User: The target is an HPt domain-containing protein from Pseudoalteromonas.

Target sequence: MNTQPDELKTLNRSTIIDLVGDEPDKIKKFHSEFLAQAASVLKTIVKSFNINDFGELKSQAHFLKTSARAVGAERSAYFLETIEHYSLAKNKAAIKQVIIKLNSEFIAIKKELTNGE

Starting nanobody sequence: QVQLVESGGGLVQAGGSLRLSCAASGSTSSILVMGWYRQAPGKQRELVAAILSNGLILYGDFVKGRFTISRGNAKNTVYLQMNSLSVEDTAVYYCAALVQDPNGRPKMYWGQGTQVTVSS

Predicted complex (target, then binder):
Amino acid sequence: MNTQPDELKTLNRSTIIDLVGDEPDKIKKFHSEFLAQAASVLKTIVKSFNINDFGELKSQAHFLKTSARAVGAERSAYFLETIEHYSLAKNKAAIKQVIIKLNSEFIAIKKELTNGE
Amino acid sequence: QVQLVESGGGLVQAGGSLRLSCAASGSTSSILVMGWYRQAPGKQRELVAAILSNGLILYGDFVKGRFTISRGNAKNTVYLQMNSLSVEDTAVYYCAALVQDPNGRPKMYWGQGTQVTVSS
């Protein structure tokens, strides 16, 4: 695993274009649906973190990681995979730091969707 | 590497039904999405239906509830049930998989295609 998060894209449009074609309305819809899903899953991740449910933390991070990869949200997928690894190790301090970074990444995605109109 | 083998195409009357099958082999644990695309003569290849490994499903707008994608018990097989077929559904249907590459962005793999012909 040699890829650094700074080298990853917030949204790699080539991946979503490969999946749904170069159709701006469909791309925007798919990215917006991902953000809605991401918001819901993040709430569950934070709840699981607060009650030390590392199994649910890992499961929710894994679930969203699949969607993030499919839409080209590369940095989001990296942080979600990192949460999976630290959940297995039960490293609560590290998980907290990555959750903060993940939330910032979802804000960055939202800004891209709003500003790219 | 992933190999995809489609089956189930053929000739059908308008209003009829067909079921397509696709079996994946190789590095199937890395599959993020499996789905169906179609290409009619003179047209661009377009998404018909896709199912993500986490269970989420996408349909092309033209499907309008007529087609259903599903996954087999082994999760390496996907099906496309096509109902209420019309002449505009005539195309080559391709199975495709979006596969995670550990060192790069996900890559699309394609089957050889199966012809669906709808006669009026």

All structures and binding effects here are computed predictions, not measurements.

Numbering each chain sequentially, what happens on changing binder Met108 to Phe?

Expert: Met108 to Phe gives a large predicted loss. This CDR3 methionine only grazes target Asp18, and with phenylalanine the nanobody cannot be placed reliably on the target. A rigid ring may not fit where a flexible chain does. The starting sequence remains the baseline.

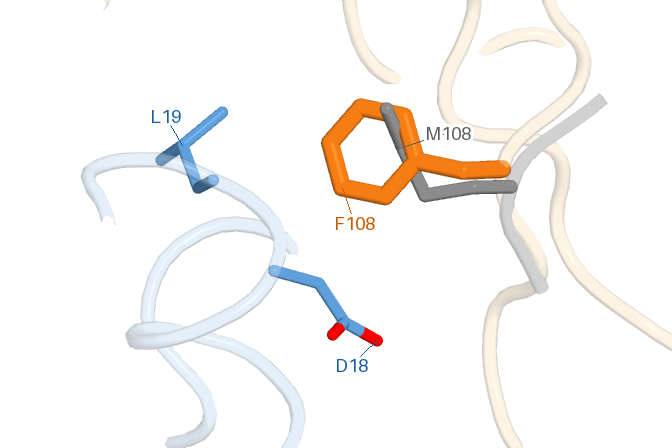
Binder Met108 to Phe, with the old side chain in gray, the new one in orange, and target Asp18 and Leu19 in blue. Throughout, dashed lines are the polar contacts of just the one model drawn; the text counts only contacts that most of the models share.

User: What about Leu56 to Val in CDR2?

Expert: This substitution is expected to enhance affinity. Leucine brushes target Gln37 and Ser67, whereas valine rests against target Phe63, and binder Leu52 gains contact with target Ser67. The shorter hydrophobic side chain may let the loop settle closer to the helix. Val56 joins the baseline.

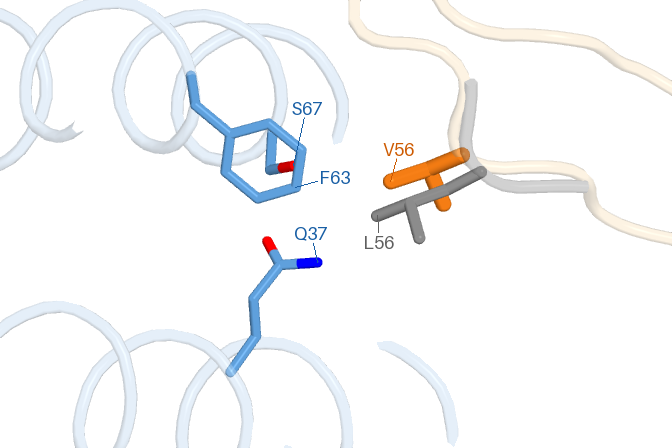
Binder Leu56 to Val, with target Gln37, Phe63 and Ser67.

User: How does Leu52 to Phe fare, in the same loop?

Expert: It is disfavored by the calculation, so Leu52 stays. The ring keeps leucine's contacts with target Ser67 and Ala70 and also reaches Leu19, while binder Leu98 comes to lie against Ala70. However, binder Val56 loses target Phe63, suggesting that extra bulk here displaces another part of CDR2.

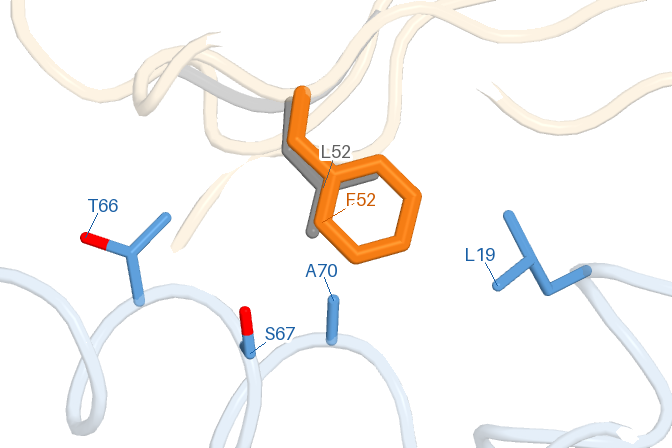
Binder Leu52 to Phe, with target Leu19, Thr66, Ser67 and Ala70.

User: And its neighbor, Ser53 to Gly?

Expert: That mutant shows a predicted loss and is set aside. Serine has only a marginal contact with target Thr66, and glycine has no consistent partner. The contacts explain little, though glycine might make CDR2 too flexible.

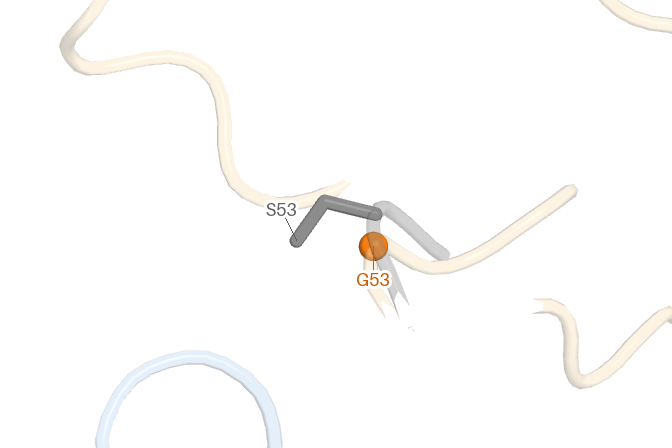
Binder Ser53 to Gly, with the old binder superimposed on the new pose.

User: What does Val33 to Ile do in CDR1?

Expert: It is expected to reduce affinity sharply. Valine sits against target Leu19, and the isoleucine mutant has no dependable modelled complex. Since both residues are hydrophobic and beta-branched, there may simply be no room for another carbon. Val33 is retained.

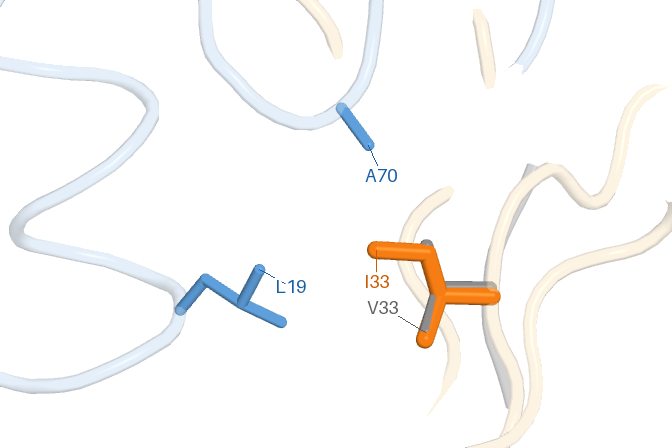
Binder Val33 to Ile, with target Leu19 and Ala70.

User: What about Met108 to Phe with Val56 present?

Expert: The calculation strongly disfavors it here too. In this baseline the methionine lies against target Asp18, and phenylalanine again leaves the binding arrangement uncertain. The change in CDR2 does not appear to make a ring any easier to accommodate, and Met108 stays.

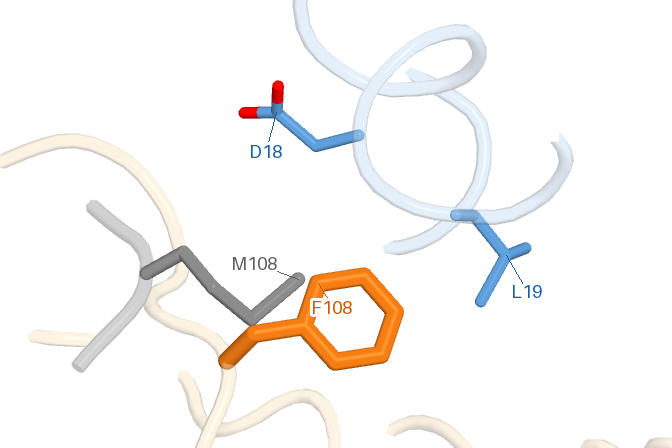
Binder Met108 to Phe, with target Asp18 and Leu19.

User: How does Leu32 to Thr in CDR1 compare?

Expert: It brings a large predicted loss and is dropped. Leucine leans on target Arg69, while the shorter threonine finds no lasting contact. Binder Leu47 picks up target Val20, but binder Val33 leaves target Leu19, and binder Arg105 loses both its contact with target Ser14 and its salt bridge to Asp18. Leucine's reach may help hold the wider interface in position.

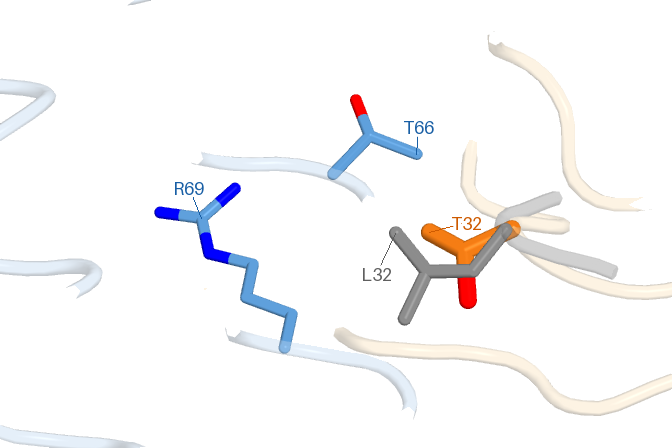
Binder Leu32 to Thr, with target Thr66 and Arg69.

User: What if Leu98 to Ile and Pro102 to Val are made together in CDR3?

Expert: The pair is expected to reduce affinity, and neither is kept. Position 98 trades a faint contact with target Ala70 for a faint one with Leu19, and position 102 has no stable partner either way. Binder Leu32 gains target Thr66 and Ala70, and binder Leu58 gains target Leu19, but binder Arg105 loses target Ser14 and the Asp18 salt bridge. That may outweigh the new packing, although neither substitution can be blamed individually.

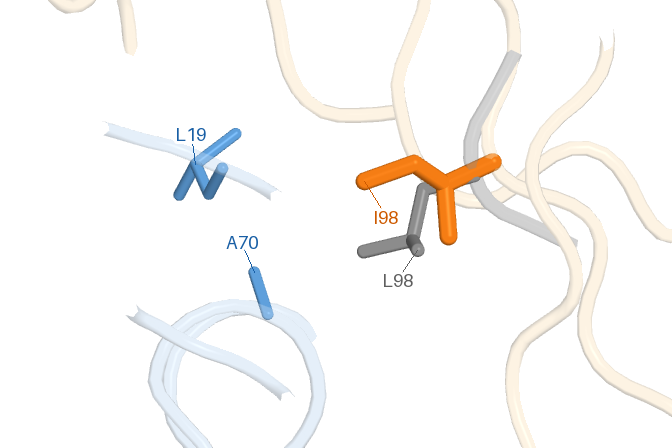
Binder Leu98 to Ile, with target Leu19 and Ala70.

User: And Leu98 to Gln?

Expert: The result is a large predicted gain. Where leucine only skims target Ala70, glutamine fits against it and hydrogen-bonds to its backbone. Binder Arg105 also gains contact with target Thr15. The amide probably helps by satisfying a backbone group that a hydrocarbon cannot, so even a nonpolar target residue can offer a polar foothold. Gln98 is carried forward with Val56.

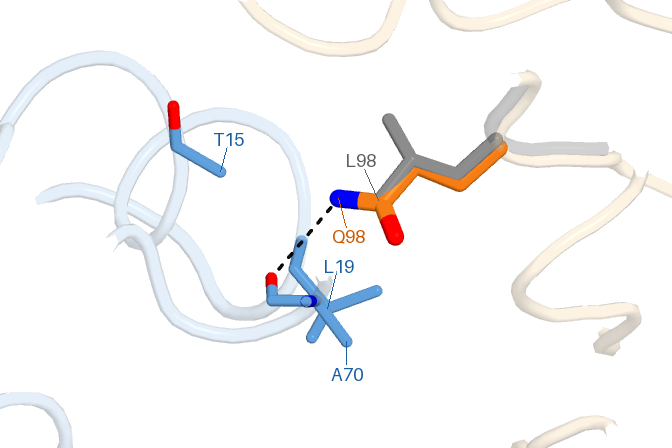
Binder Leu98 to Gln, with target Thr15, Leu19 and Ala70.

User: What happens with Gln100 to Phe, also in CDR3?

Expert: It is strongly disfavored by the calculation, leaving the baseline unchanged. Glutamine just reaches target Arg69, whereas the ring presses against both Arg69 and Thr15. Binder Leu32 adds target Thr66 and Ala70, and binder Leu58 adds target Leu19. Yet binder Leu52 loses target Ser67, and binder Gln98 loses its packing and hydrogen bond with Ala70. The new contacts seem a poor exchange for those.

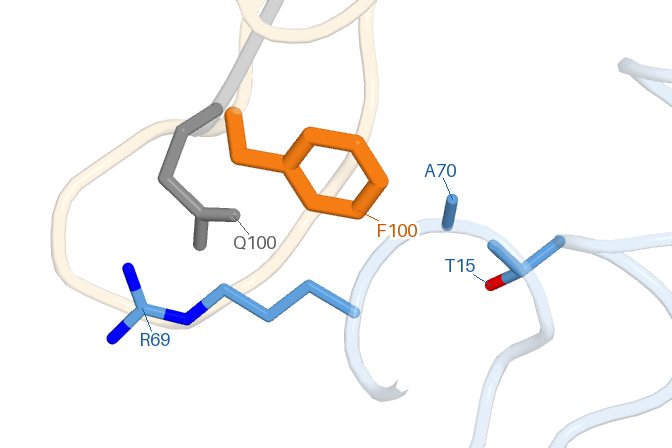
Binder Gln100 to Phe, with target Thr15, Arg69 and Ala70.

User: How does Leu52 to Phe fare with Gln98 in place?

Expert: Here the predicted loss is large, and the mutant is discarded. Phenylalanine keeps target Ser67 and Ala70 and adds Val71, but binder Arg105 loses target Ser14, Thr15 and the Asp18 salt bridge. On both backgrounds, the ring appears to gain local contact at the expense of the fit elsewhere.

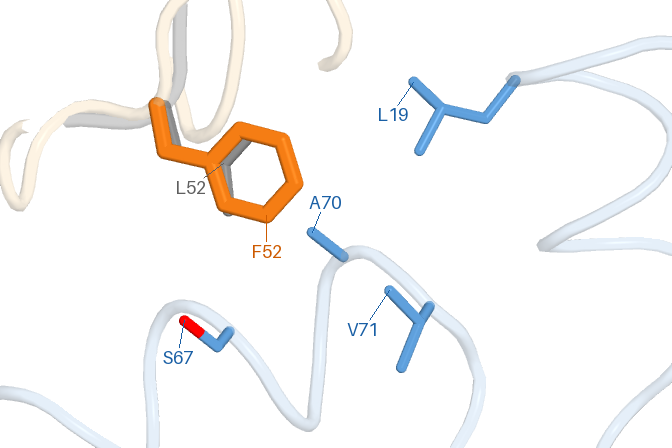
Binder Leu52 to Phe, with target Leu19, Ser67, Ala70 and Val71.

User: What about Asn54 to Asp in CDR2?

Expert: This is expected to reduce affinity greatly. Asparagine nestles against target Phe63 and Thr66 and hydrogen-bonds to Ser67 and the Phe63 backbone. With aspartate, no reliable binding mode emerges. Its shape is similar, but it carries a negative charge and lacks the amide's hydrogen-bond donor, which this site probably needs. Asn54 stays.

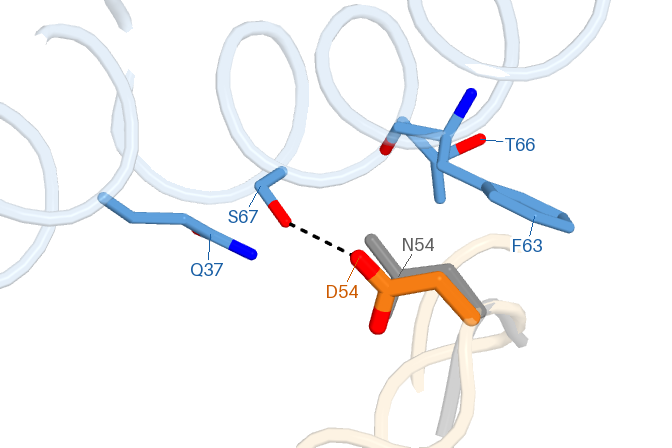
Binder Asn54 to Asp, with target Gln37, Phe63, Thr66 and Ser67.

User: What does the reversal Val56 to Leu do?

Expert: It produces a large predicted loss, so valine remains. In this baseline's model, valine lightly touches target Gln37, Phe63 and Ser67, while leucine makes fuller contact with Phe63. Those contacts do not explain the result, but the substitutions in both directions agree in favoring valine.

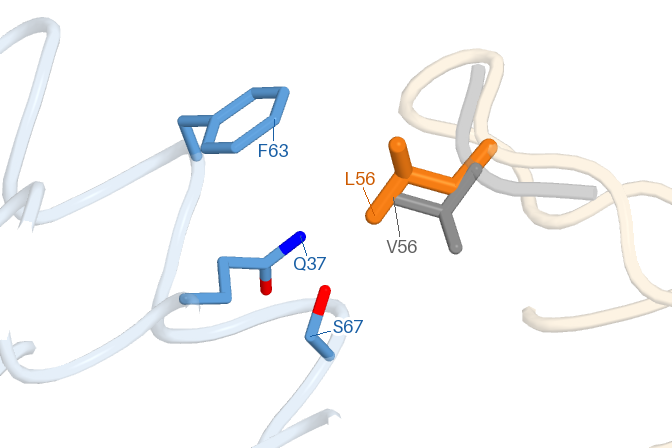
Binder Val56 to Leu, with target Gln37, Phe63 and Ser67.

User: And Pro106 to Val in CDR3?

Expert: The calculation disfavors it heavily, and Pro106 is kept. Both residues contact target Thr15, but with valine the neighboring binder Arg105 loses target Ser14, Thr15 and its salt bridge to Asp18. Proline's constrained backbone may be what aims that arginine at the helix.

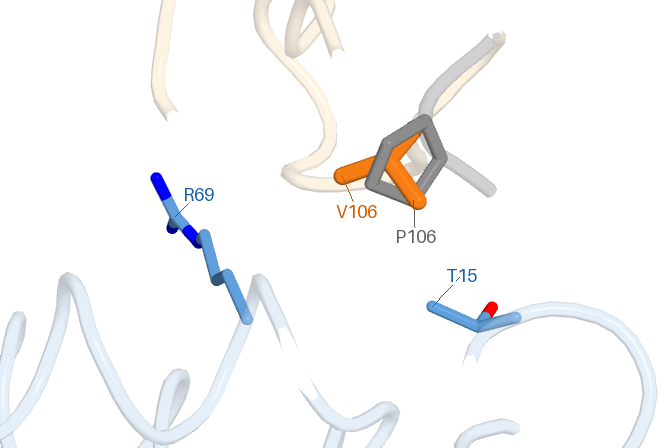
Binder Pro106 to Val, with target Thr15 and Arg69.

User: How does Leu32 to Asp compare?

Expert: It gives a predicted loss and is not adopted. Aspartate replaces leucine's packing against target Arg69 with a salt bridge. Meanwhile, binder Gln98 loses its hydrogen bond and packing with target Ala70, and binder Arg105 loses target Thr15. Pairing the charges apparently does not make up for this disturbance, and as with threonine, a shorter polar residue seems to seat the binder less well.

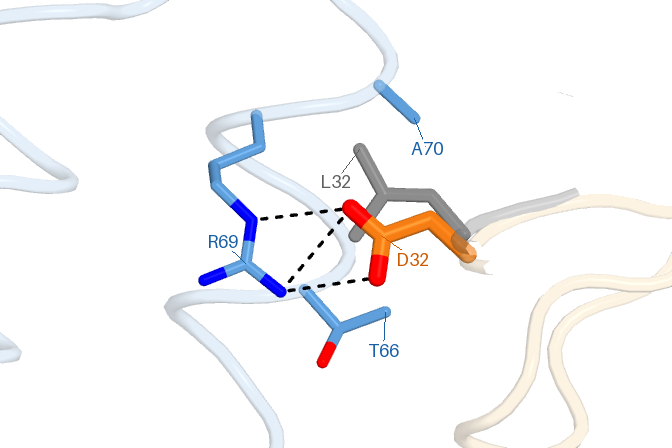
Binder Leu32 to Asp, with target Thr66, Arg69 and Ala70.

User: What if Leu52 to Gln and Gln100 to Phe are made together?

Expert: The double mutant is favored by the calculation and becomes the baseline. Gln52 gives up leucine's contact with target Ala70 but stays against Ser67 and adds a hydrogen bond to it. Phe100 rests on target Arg69, which glutamine only grazes. Binder Arg105 loses target Thr15, but binder Gln98 keeps its bond to Ala70.

Phe100 alone gives a large predicted loss on the same background, so Gln52 makes the difference when the ring is present, perhaps by anchoring CDR2 through the serine hydroxyl. Without a mutant carrying Gln52 alone, it is unclear whether Phe100 adds anything.

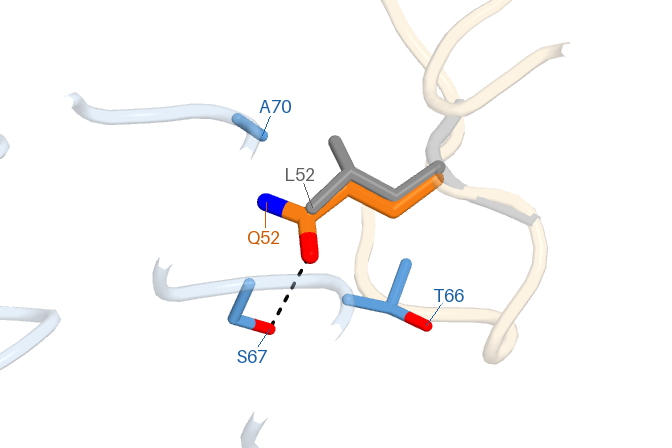
Binder Leu52 to Gln, with target Thr66, Ser67 and Ala70.

User: What happens with Gln98 to Thr?

Expert: A large predicted loss follows, so Gln98 stays. Threonine has no persistent target contact in place of glutamine's packing and backbone hydrogen bond at target Ala70. Binder Val33 also loses target Leu19, and binder Arg105 loses target Ser14 and the Asp18 salt bridge. Threonine is polar, but probably too short to span the gap.

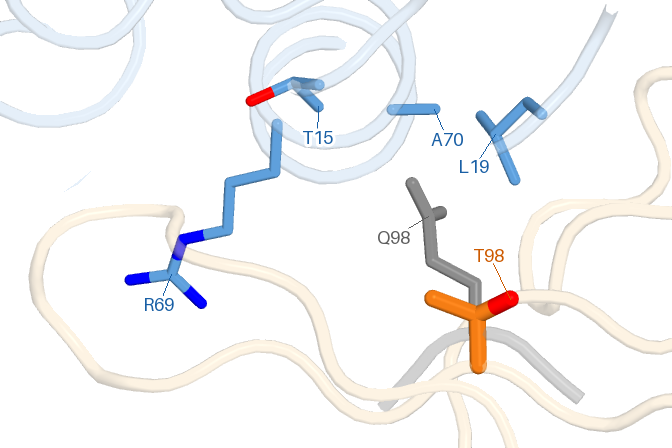
Binder Gln98 to Thr, with target Thr15, Leu19, Arg69 and Ala70.

User: And the reversal Gln98 to Leu?

Expert: It is expected to reduce affinity, and the baseline holds. Leucine only brushes target Thr15 and Ala70, and its side chain cannot hydrogen-bond to the backbone. Together with the threonine mutant, this suggests that the position needs both length and a polar tip.

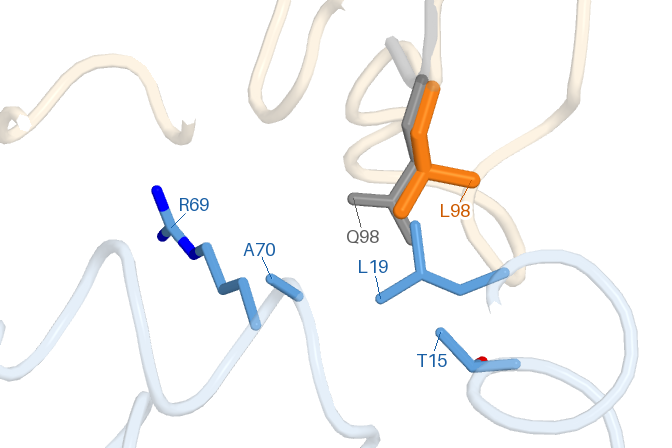
Binder Gln98 to Leu, with target Thr15, Leu19, Arg69 and Ala70.

User: What about Asn54 to Asp with Gln52 and Phe100 present?

Expert: It is again strongly disfavored by the calculation, and Asn54 is retained. Asparagine still contacts target Phe63 and Thr66 and bonds to Ser67 and the Phe63 backbone, while the aspartate mutant cannot be positioned with any certainty. The nearby hydrogen bond from binder Gln52 does not seem to compensate for the missing amide.

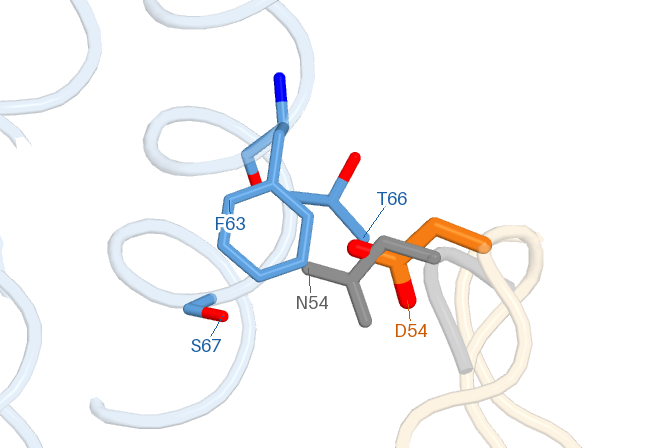
Binder Asn54 to Asp, with target Phe63, Thr66 and Ser67.

User: Which design is best overall?

Expert: It is the current baseline, carrying Leu52 to Gln, Leu56 to Val, Leu98 to Gln and Gln100 to Phe. It shows a large predicted gain over the start, and its interface is modelled with confidence.

Final sequence: QVQLVESGGGLVQAGGSLRLSCAASGSTSSILVMGWYRQAPGKQRELVAAIQSNGVILYGDFVKGRFTISRGNAKNTVYLQMNSLSVEDTAVYYCAAQVFDPNGRPKMYWGQGTQVTVSS

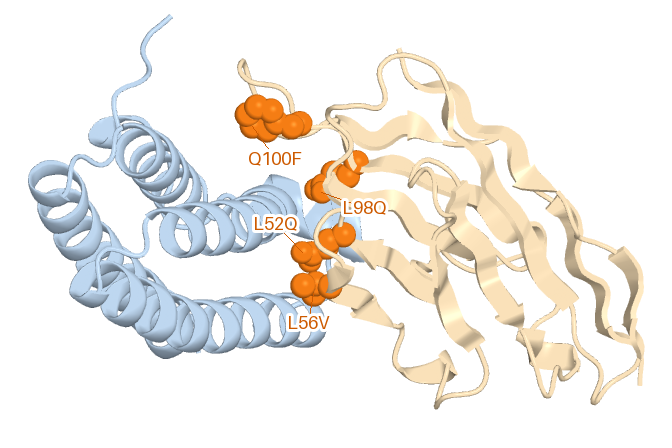
The whole final complex, with the target in pale blue, the binder in pale orange and the side chains that differ from the start as orange spheres.

User: What does this target want from a binder?

Expert: The predictions favor neutral amides along the target helix from Phe63 to Ala70. Binder Asn54 bonds to Ser67 and the Phe63 backbone, binder Gln52 to Ser67, and binder Gln98 to the Ala70 backbone.

Around these, they favor hydrophobic side chains of particular sizes: binder Val56 by target Phe63, Val33 against target Leu19, Leu32 along target Arg69, and Met108 beside target Asp18. Binder Phe100 also meets Arg69, but is favored only alongside Gln52. Binder Pro106 rests on target Thr15 and may support the salt bridge from binder Arg105 to Asp18, which many disfavored mutants lose.

The final model also places binder Tyr37 against target Leu19, with a hydrogen bond to its backbone, binder Leu47 and Leu58 against target Phe30, and binder Asp61 in a salt bridge with target Lys29. No mutant directly tests these binder residues or Arg105.

On the binder, the predictions argue against extra bulk at 33 and 56, phenylalanine at 52 and 108, aspartate at 54, glycine at 53, short polar residues at 32, valine at 106, and short or nonpolar residues at 98. They generally favor a new contact only when the existing hydrogen bonds and the Asp18 salt bridge survive it.